# Mutating a nanobody against thiamine biosynthesis protein ThiS

The target was thiamine biosynthesis protein ThiS: MIDLIVNGKPRQAGDNTSLEAYLMTIDVDLKFVAVGYNGEVIQKQNFSKIKLSDGDLLEIVRPVGGGLDLICHQILN

The starting nanobody, numbered sequentially along its chain, was: QLQLVESGGGLVQAGGSMRLSCAASRNGDFGYVGWHRQAPGKQRELVAKIYDDGPSYADSVKGRFTISRDNTKNTVYLQMNSLKVEDTAVYYCAASDVPLGRRYWGQGTQVTVSS

This is the structural model for those sequences.
């Protein structure tokens, strides 16, 4: 098991878990989710290429009402 | 802006002791601090961390290594006792700044344990 910080909260994942595999364990639509990985925005085609490590920070933002308001606000500021 | 600088590495005989230090260039709300290591030809692995409920350790170092933190000096330490040749690696300090959503790594310090 590895320890993660996800949206500021402690979470756990199995060893050798990819970012994509982790996202599949939570209730998000991979087509519309935005992901920050240790301060870097990750495009969806790269989700499977990132192997999570102990202490990784994830910021997972999904659209509300079909928009990406949180992502746009975060990007603009 | 945040820099982590490791020190204290070097050559040591098996059975010996060594203390690593990791100094941060500023205070921060580091919800995770830890030491990782990478031996030649291997992936980087967690050695010890301070996270949430306190310190925890990889099984390979339990009882031999101790992580500690001095907030007055913004420094994290790794005390390594009963060193083995298998502990030879580059040791990296890591800190996760939860409010900024950023993770920082030091440049690493070499520890070499000779038989």
């Amino acid at each position: 098991m590895i320890d993660l910080i996800v949206n500021g909260k402690p979470r756990q994942a199995g060893d050798n878990t990819s970012l994509e595999a982790y996202l599949m364990t939570i209730d998000v639509d991979l087509k519309f989710v935005a992901v920050g990985y240790n301060g870097e925005v990750i495009q969806k085609q790269n989700f499977s290429k990132i192997k999570l490590s102990d202490g990784d920070l994830l910021e997972i933002v999904r659209p509300v009402g079909g928009g990406l308001d949180l992502i746009c606000h975060q990007i603009l500021n | 802006q945040l820099q982590l600088v490791e020190s204290g590495g070097g050559l040591v005989q098996a059975g010996g002791s060594m203390r690593l230090s990791c100094a941060a260039s500023r205070n921060g709300d580091f919800g995770y601090v830890g030491w990782h290591r990478q031996a030649p030809g291997k992936q980087r692995e967690l050695v010890a961390k301070i996270y949430d409920d306190g310190p925890s350790y990889a099984d390979s170092v339990k009882g031999r290594f101790t992580i500690s933190r001095d907030n007055t000096k913004n420094t994290v330490y790794l005390q390594m006792n009963s060193l083995k040749v298998e502990d030879t690696a580059v040791y990296y300090c890591a800190a996760s700044d939860v409010p900024l959503g950023r993770r920082y790594w030091g440049q690493g310090t070499q520890v070499t344990v000779s038989s």

Nothing was measured in a lab: the structures were computed, and each effect was judged from the predicted interface.

1. With tyrosine in place of the binder's Arg103, the predicted hold on the target was weaker than in the starting design. This CDR3 arginine had formed a salt bridge with target Asp56, hydrogen-bonded to the backbone of target Asp54, and rested against target Asn38 and Gly55. The variant could not be placed on the target with confidence, so there were no reliable new contacts to compare. Tyrosine has no positive charge to offer an aspartate, and its stiff ring probably could not follow the arginine's path.

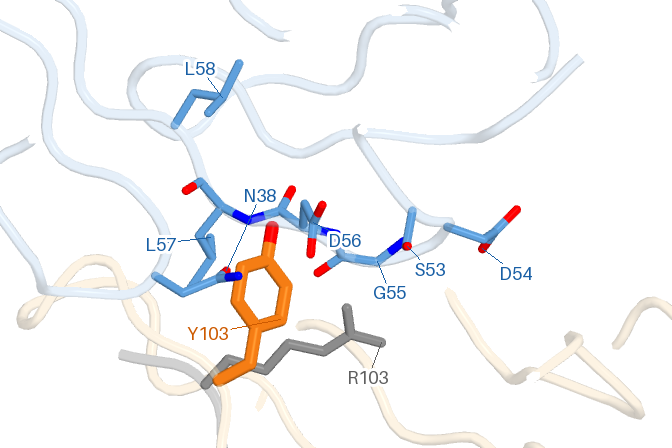
Tyrosine in place of Arg103, laid onto the earlier design's pose near target Asn38, Asp54, Gly55 and Asp56, with the old side chain gray, the new one orange and target residues blue. Here and below, any dashes link polar atoms that lie close in one sampled model; the text goes by what most predictions agree on, which may be fewer bonds.

2. I'd call valine in place of the binder's Ser96 a loser for predicted binding, compared with the starting design. The serine, also in CDR3, had made a hydrogen bond to the backbone of target Gly55 while sitting against target Leu57. With valine, the model found no convincing arrangement of the complex. A hydrophobic side chain might seem a good neighbor for leucine, but valine has no hydroxyl, and I suspect the lost hydrogen bond or the added bulk outweighed any benefit.

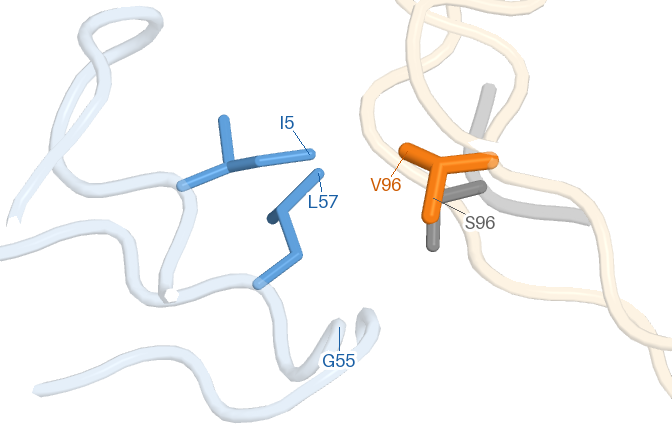
Valine in place of Ser96, shown with target Ile5, Gly55 and Leu57.

3. For asparagine in place of the binder's Lys49, the computed binding verdict was unfavorable. From CDR2, the lysine had formed salt bridges with target Asp3 and Asp54 and had also lain against the latter. How the variant would sit on the target was uncertain. Asparagine is neutral and considerably shorter, so it likely left these acidic side chains without the charged partner that had spanned them.

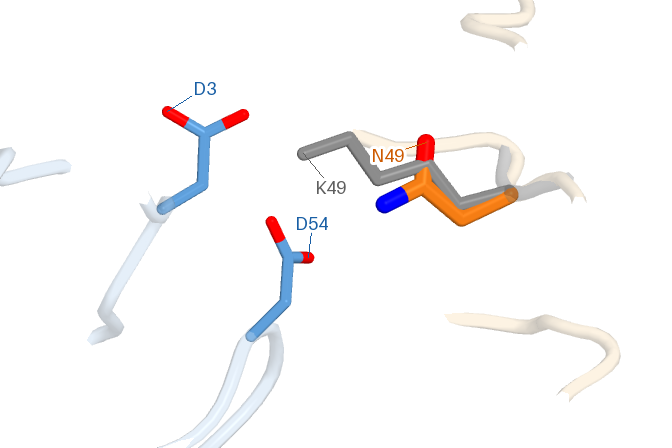
Asparagine in place of Lys49, overlaid on the earlier design's pose beside target Asp3 and Asp54.

4. The binder bearing methionine in place of Ser96 was predicted to engage the target less tightly than the starting design, which remained the best design so far. No dependable binding geometry emerged. Methionine is flexible where valine is branched, but both are larger than serine, and neither can reproduce its hydrogen bond to the backbone of target Gly55. Together, these mutations suggested that this CDR3 site suited a small polar residue, although they did not separate size from polarity.

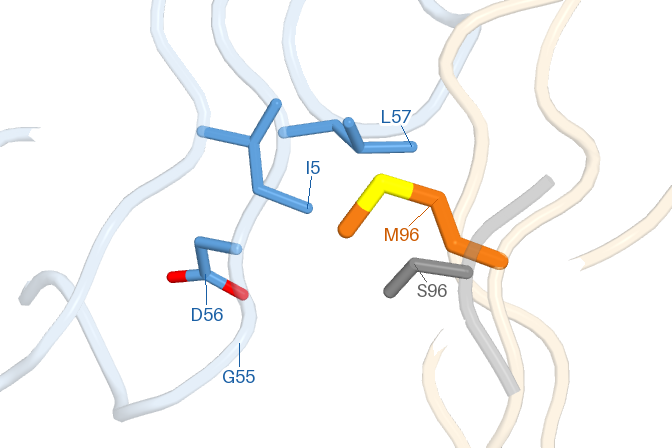
Methionine in place of Ser96, laid onto the earlier design's pose with target Ile5, Gly55, Asp56 and Leu57.

5. According to the structural model, asparagine in place of the binder's Gly101 left binding essentially unaffected. The glycine's backbone, in CDR3, had hydrogen-bonded to the backbone of target Gly39, and asparagine kept that bond. A contact between main chains can survive a new side chain as long as the loop keeps its shape, and asparagine is comparatively good at adopting the conformations glycine favors. With no clear gain, the mutation was not carried forward.

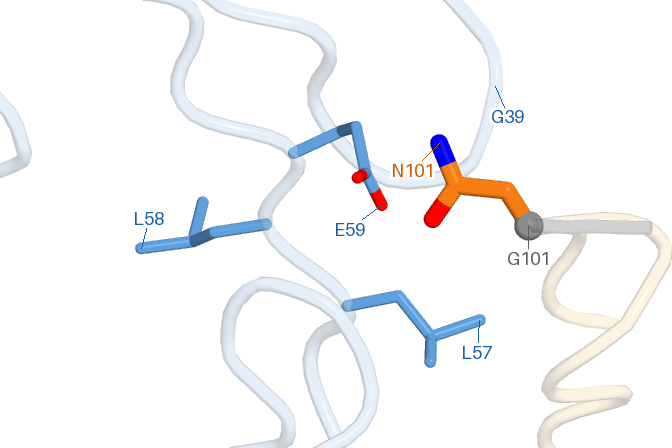
Asparagine in place of Gly101, shown with target Gly39, Leu57, Leu58 and Glu59.

6. With tryptophan in place of the binder's Tyr32, the modelled grip on the target was far tighter than before. The CDR1 tyrosine had lain against target Asp54 and Gly55, hydrogen-bonding to both the side chain and the backbone of that aspartate. Tryptophan kept the packing and the side-chain bond but gave up the backbone bond, and the binder's Tyr51 lost its contact with target Ile5. Those changes alone did not explain the gain, though the broader indole ring may have covered this target loop better. This variant became the best design so far.

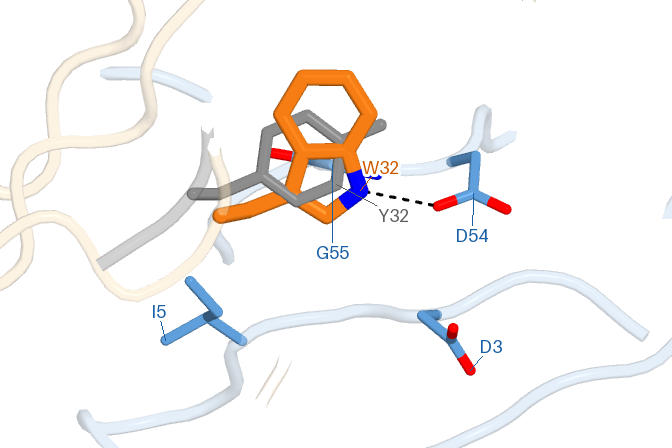
Tryptophan in place of Tyr32, shown with target Asp3, Ile5, Asp54 and Gly55.

7. In the variant with threonine in place of the binder's Arg103, the predicted hold was far weaker than that of the best design so far. The model could not settle on a bound position for it. Threonine is short and uncharged, so it could not replace the salt bridge to target Asp56 and probably fell short of target Asn38 and the Asp54 backbone. Since tyrosine had also fared poorly here, a hydroxyl seemed no substitute for a long, positive side chain.

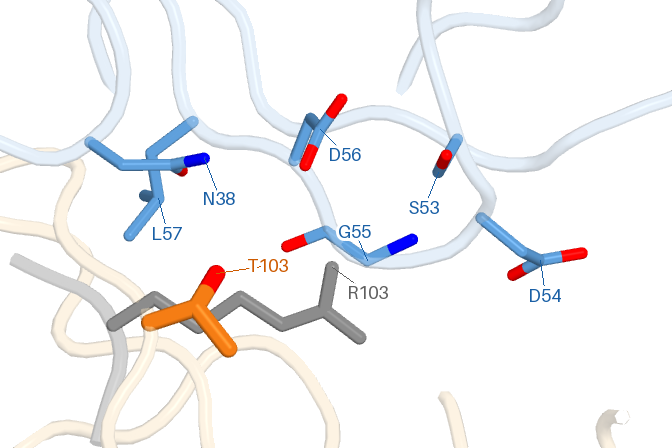
Threonine in place of Arg103, overlaid on the earlier design's pose near target Asn38, Asp54, Gly55 and Asp56.

8. I'd count asparagine in place of the binder's Arg102 as a loss for predicted binding against the best design so far. This CDR3 arginine had only grazed target Asn38, Gly39 and Leu57, and asparagine did the same, so the contacts offered no explanation. One possibility is that the positive charge helped from a distance, given the acidic character of this face of the target. The arginine stayed.

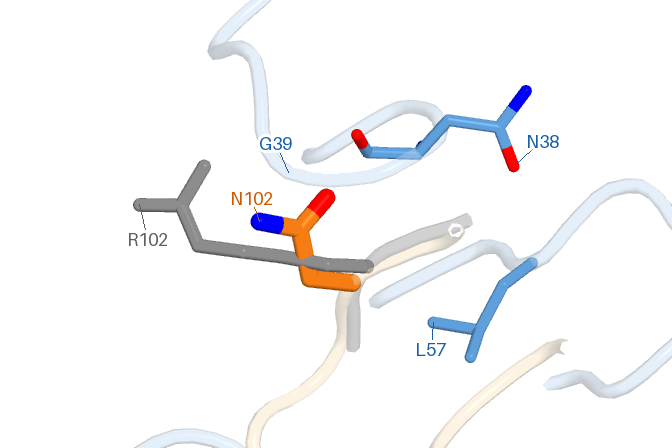
Asparagine in place of Arg102, shown with target Asn38, Gly39 and Leu57.

9. For lysine in place of the binder's Arg103, the computed binding verdict was neutral. Lysine reproduced the salt bridge with target Asp56, the hydrogen bond to the backbone of target Asp54, and the packing against target Asn38 and Gly55. Elsewhere, the binder's Trp32 lost its hydrogen bond to target Asp54 at no evident cost. Set beside tyrosine and threonine, this step suggested that position 103 needed reach and positive charge, which either basic residue could supply. The best design so far kept its arginine.

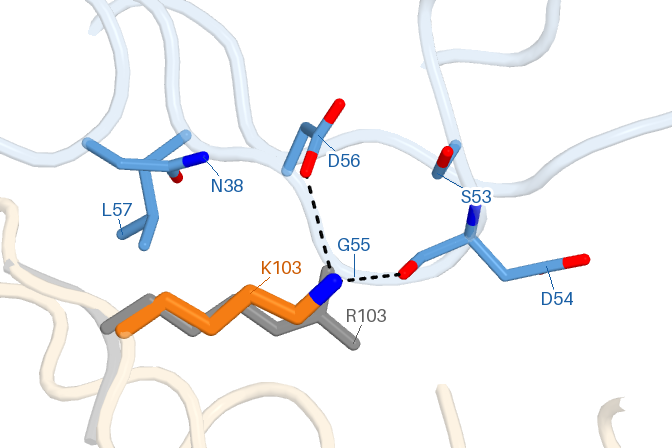
Lysine in place of Arg103, shown with target Asn38, Asp54, Gly55 and Asp56.

10. The binder bearing threonine in place of Leu100 was predicted to engage the target more tightly than the best design so far. The CDR3 leucine had made a backbone hydrogen bond to target Gln74, whereas threonine had no lasting contact with the target. The gain therefore could not be traced to a new interaction. Perhaps a smaller, more polar residue suited a loop position where leucine's hydrophobic side chain had found nothing on the target to nestle against. Thr100 was carried forward alongside Trp32.

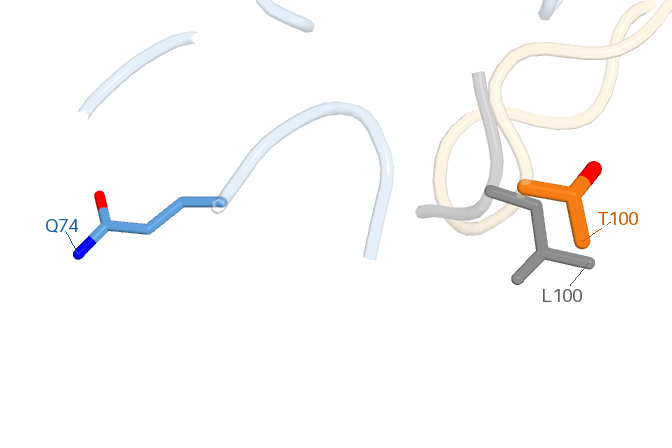
Threonine in place of Leu100, shown with target Gln74.

11. According to the structural model, asparagine in place of the binder's Tyr51 greatly decreased binding. In the best design so far, this CDR2 tyrosine lay across target Asp3, Leu4 and Pro10 and hydrogen-bonded to the backbones of target Leu4 and Arg11, all in strands. The variant gave no trustworthy picture of the complex. Asparagine can form hydrogen bonds, but it probably could not reach those backbone groups, and it lacks the ring's broad packing surface.

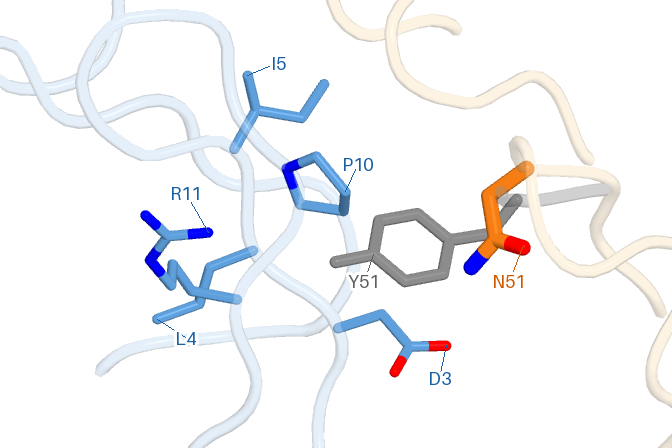
Asparagine in place of Tyr51, laid onto the earlier design's pose with target Asp3, Leu4, Pro10 and Arg11.

12. With threonine in place of the binder's Tyr51, the expected grip was far looser than that of the best design so far. Again, the binder's position on the target was left uncertain. Threonine retains a hydroxyl but holds it much closer to the main chain. My reading of both mutations was that tyrosine's ring covered the surface around target Pro10 while also delivering its hydroxyl to the strand backbone, a combination that short polar residues could not match.

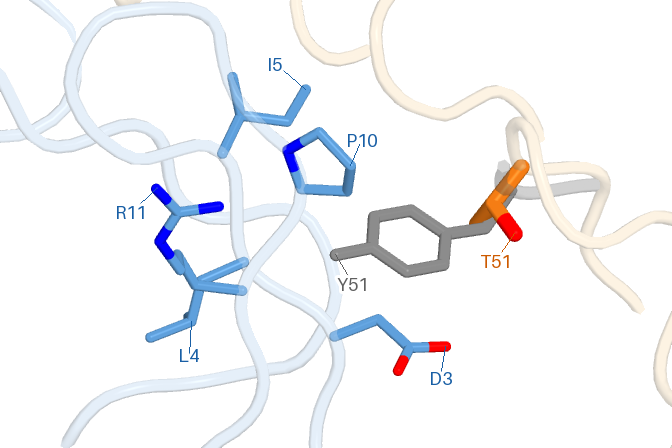
Threonine in place of Tyr51, overlaid on the earlier design's pose with target Asp3, Leu4, Pro10 and Arg11.

13. In the variant with tryptophan in place of the binder's Asp97, the predicted hold was far weaker than that of the best design so far. The aspartate had merely brushed target Leu57, yet the variant could not be docked with any confidence. So light a contact did not account for the drop. The aspartate may have helped shape CDR3, or the bulky indole may have displaced the binder's neighboring Ser96 and Val98, both of which touched the target.

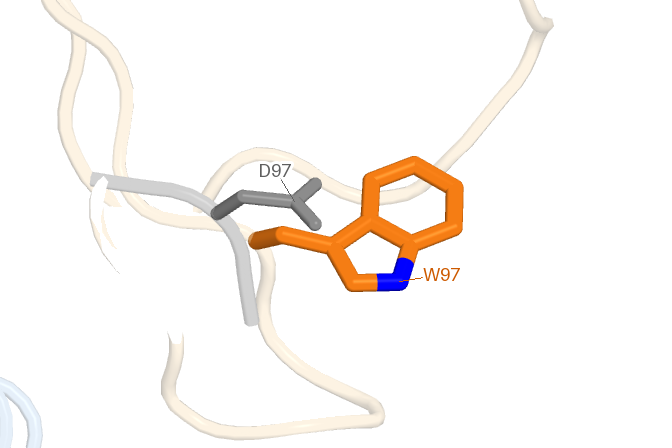
Tryptophan in place of Asp97, with no target residue near enough to be drawn.

14. I'd call asparagine in place of the binder's Trp32 a heavy loser for predicted binding. Tryptophan had covered target Asp54 and Gly55 and hydrogen-bonded to the aspartate, while the variant had no reliable bound arrangement. Asparagine can also donate a hydrogen bond, so the missing ring was the likelier problem. Glycine leaves the target's backbone exposed, and a flat aromatic face is well suited to lying against such a surface.

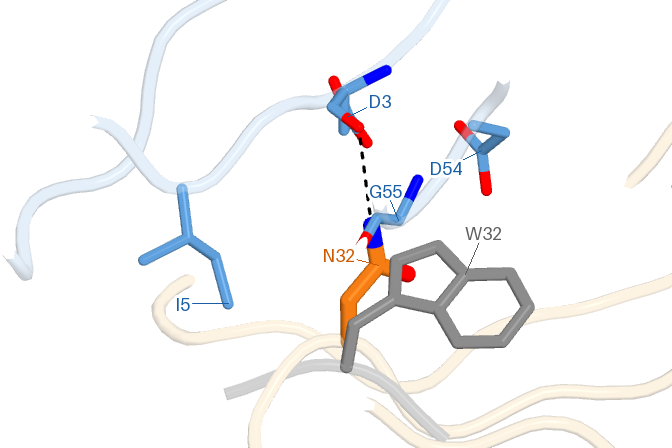
Asparagine in place of Trp32, shown with target Asp3, Ile5, Asp54 and Gly55.

15. For arginine in place of the binder's Trp32, the computed binding verdict was strongly unfavorable. Arginine lay against target Ile5 instead of Asp54 and Gly55, and the nanobody shifted on the target. The binder's His36 now touched target Asp54, its Arg44 hydrogen-bonded to target Ser53, and its Tyr51 hydrogen-bonded to target Asp54. In exchange, the binder's Lys49 no longer rested on target Asp54, and its Tyr51 lost both the packing against target Asp3 and the bond to the target's Leu4 backbone. Even with aspartates nearby, positive charge apparently could not replace an aromatic ring here, and Trp32 stayed.

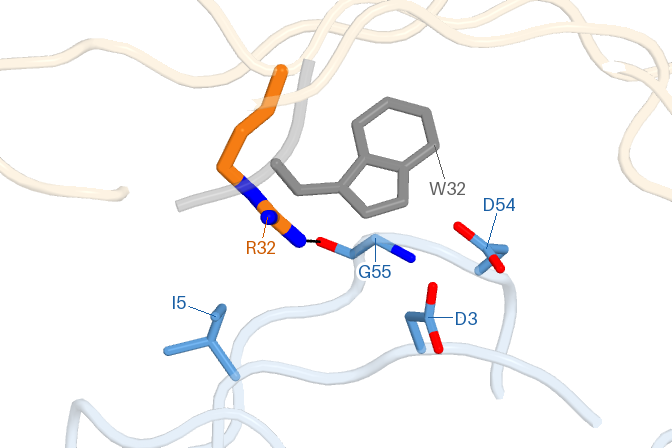
Arginine in place of Trp32, shown with target Asp3, Ile5, Asp54 and Gly55.

16. The binder bearing glycine in place of Asp53 was predicted to engage the target more tightly than the best design so far. Neither residue at this CDR2 position made a persistent target contact, and the binder's Trp32 lost its hydrogen bond to target Asp54, so the contacts left the gain unexplained. Removing a negative charge may have eased repulsion from the acidic target surface, or glycine may have let the loop turn more comfortably. The mutation was kept.

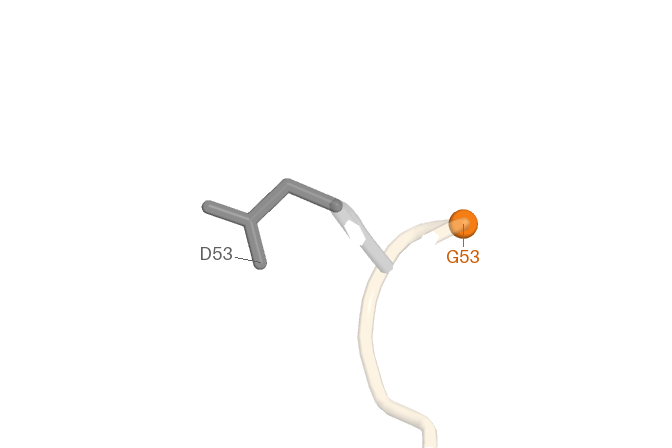
Glycine in place of Asp53, with no target residue close enough to be drawn.

The best design overall combined tryptophan in place of Tyr32, glycine in place of Asp53 and threonine in place of Leu100. It was predicted to bind far better than the starting design, with a confidently modelled interface.

Its sequence was: QLQLVESGGGLVQAGGSMRLSCAASRNGDFGWVGWHRQAPGKQRELVAKIYDGGPSYADSVKGRFTISRDNTKNTVYLQMNSLKVEDTAVYYCAASDVPTGRRYWGQGTQVTVSS

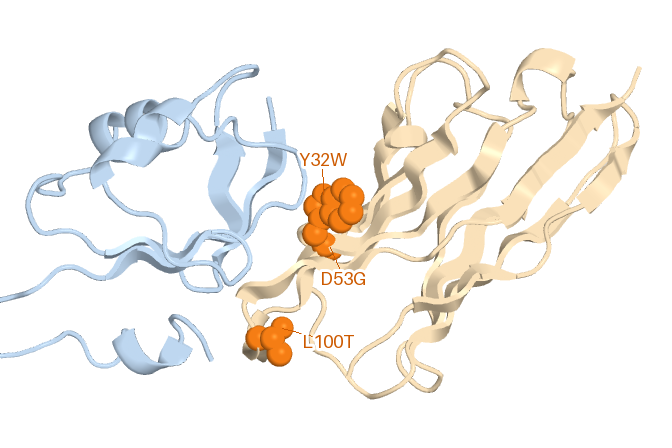
The whole final complex, with the target pale blue, the binder pale orange and the side chains that differ from the start shown as orange spheres.

For this target, the predictions favored aromatic packing and positive charge around its Asp54, Gly55 and Asp56 loop and the neighboring strands. On the binder, that meant a large aromatic at position 32, preferably tryptophan, and tyrosine at 51 to reach the strand backbone. It also meant lysine at 49 for target Asp3 and Asp54, arginine or lysine at 103 for target Asp56, and a small, hydrogen-bonding serine at 96. Binder position 101 contributed through its backbone and accepted glycine or asparagine. The binder's Leu46, Asp52 and Val98 added packing against target Asp54, Pro10 and Ile5, respectively, but were never varied.

Away from the main contacts, the predictions favored glycine at binder position 53 and threonine at 100, with Asp97 and Arg102 left in place. They argued against neutral replacements at 49 or 103, larger hydrophobic residues at 96, and giving up the aromatic rings at 32 or 51.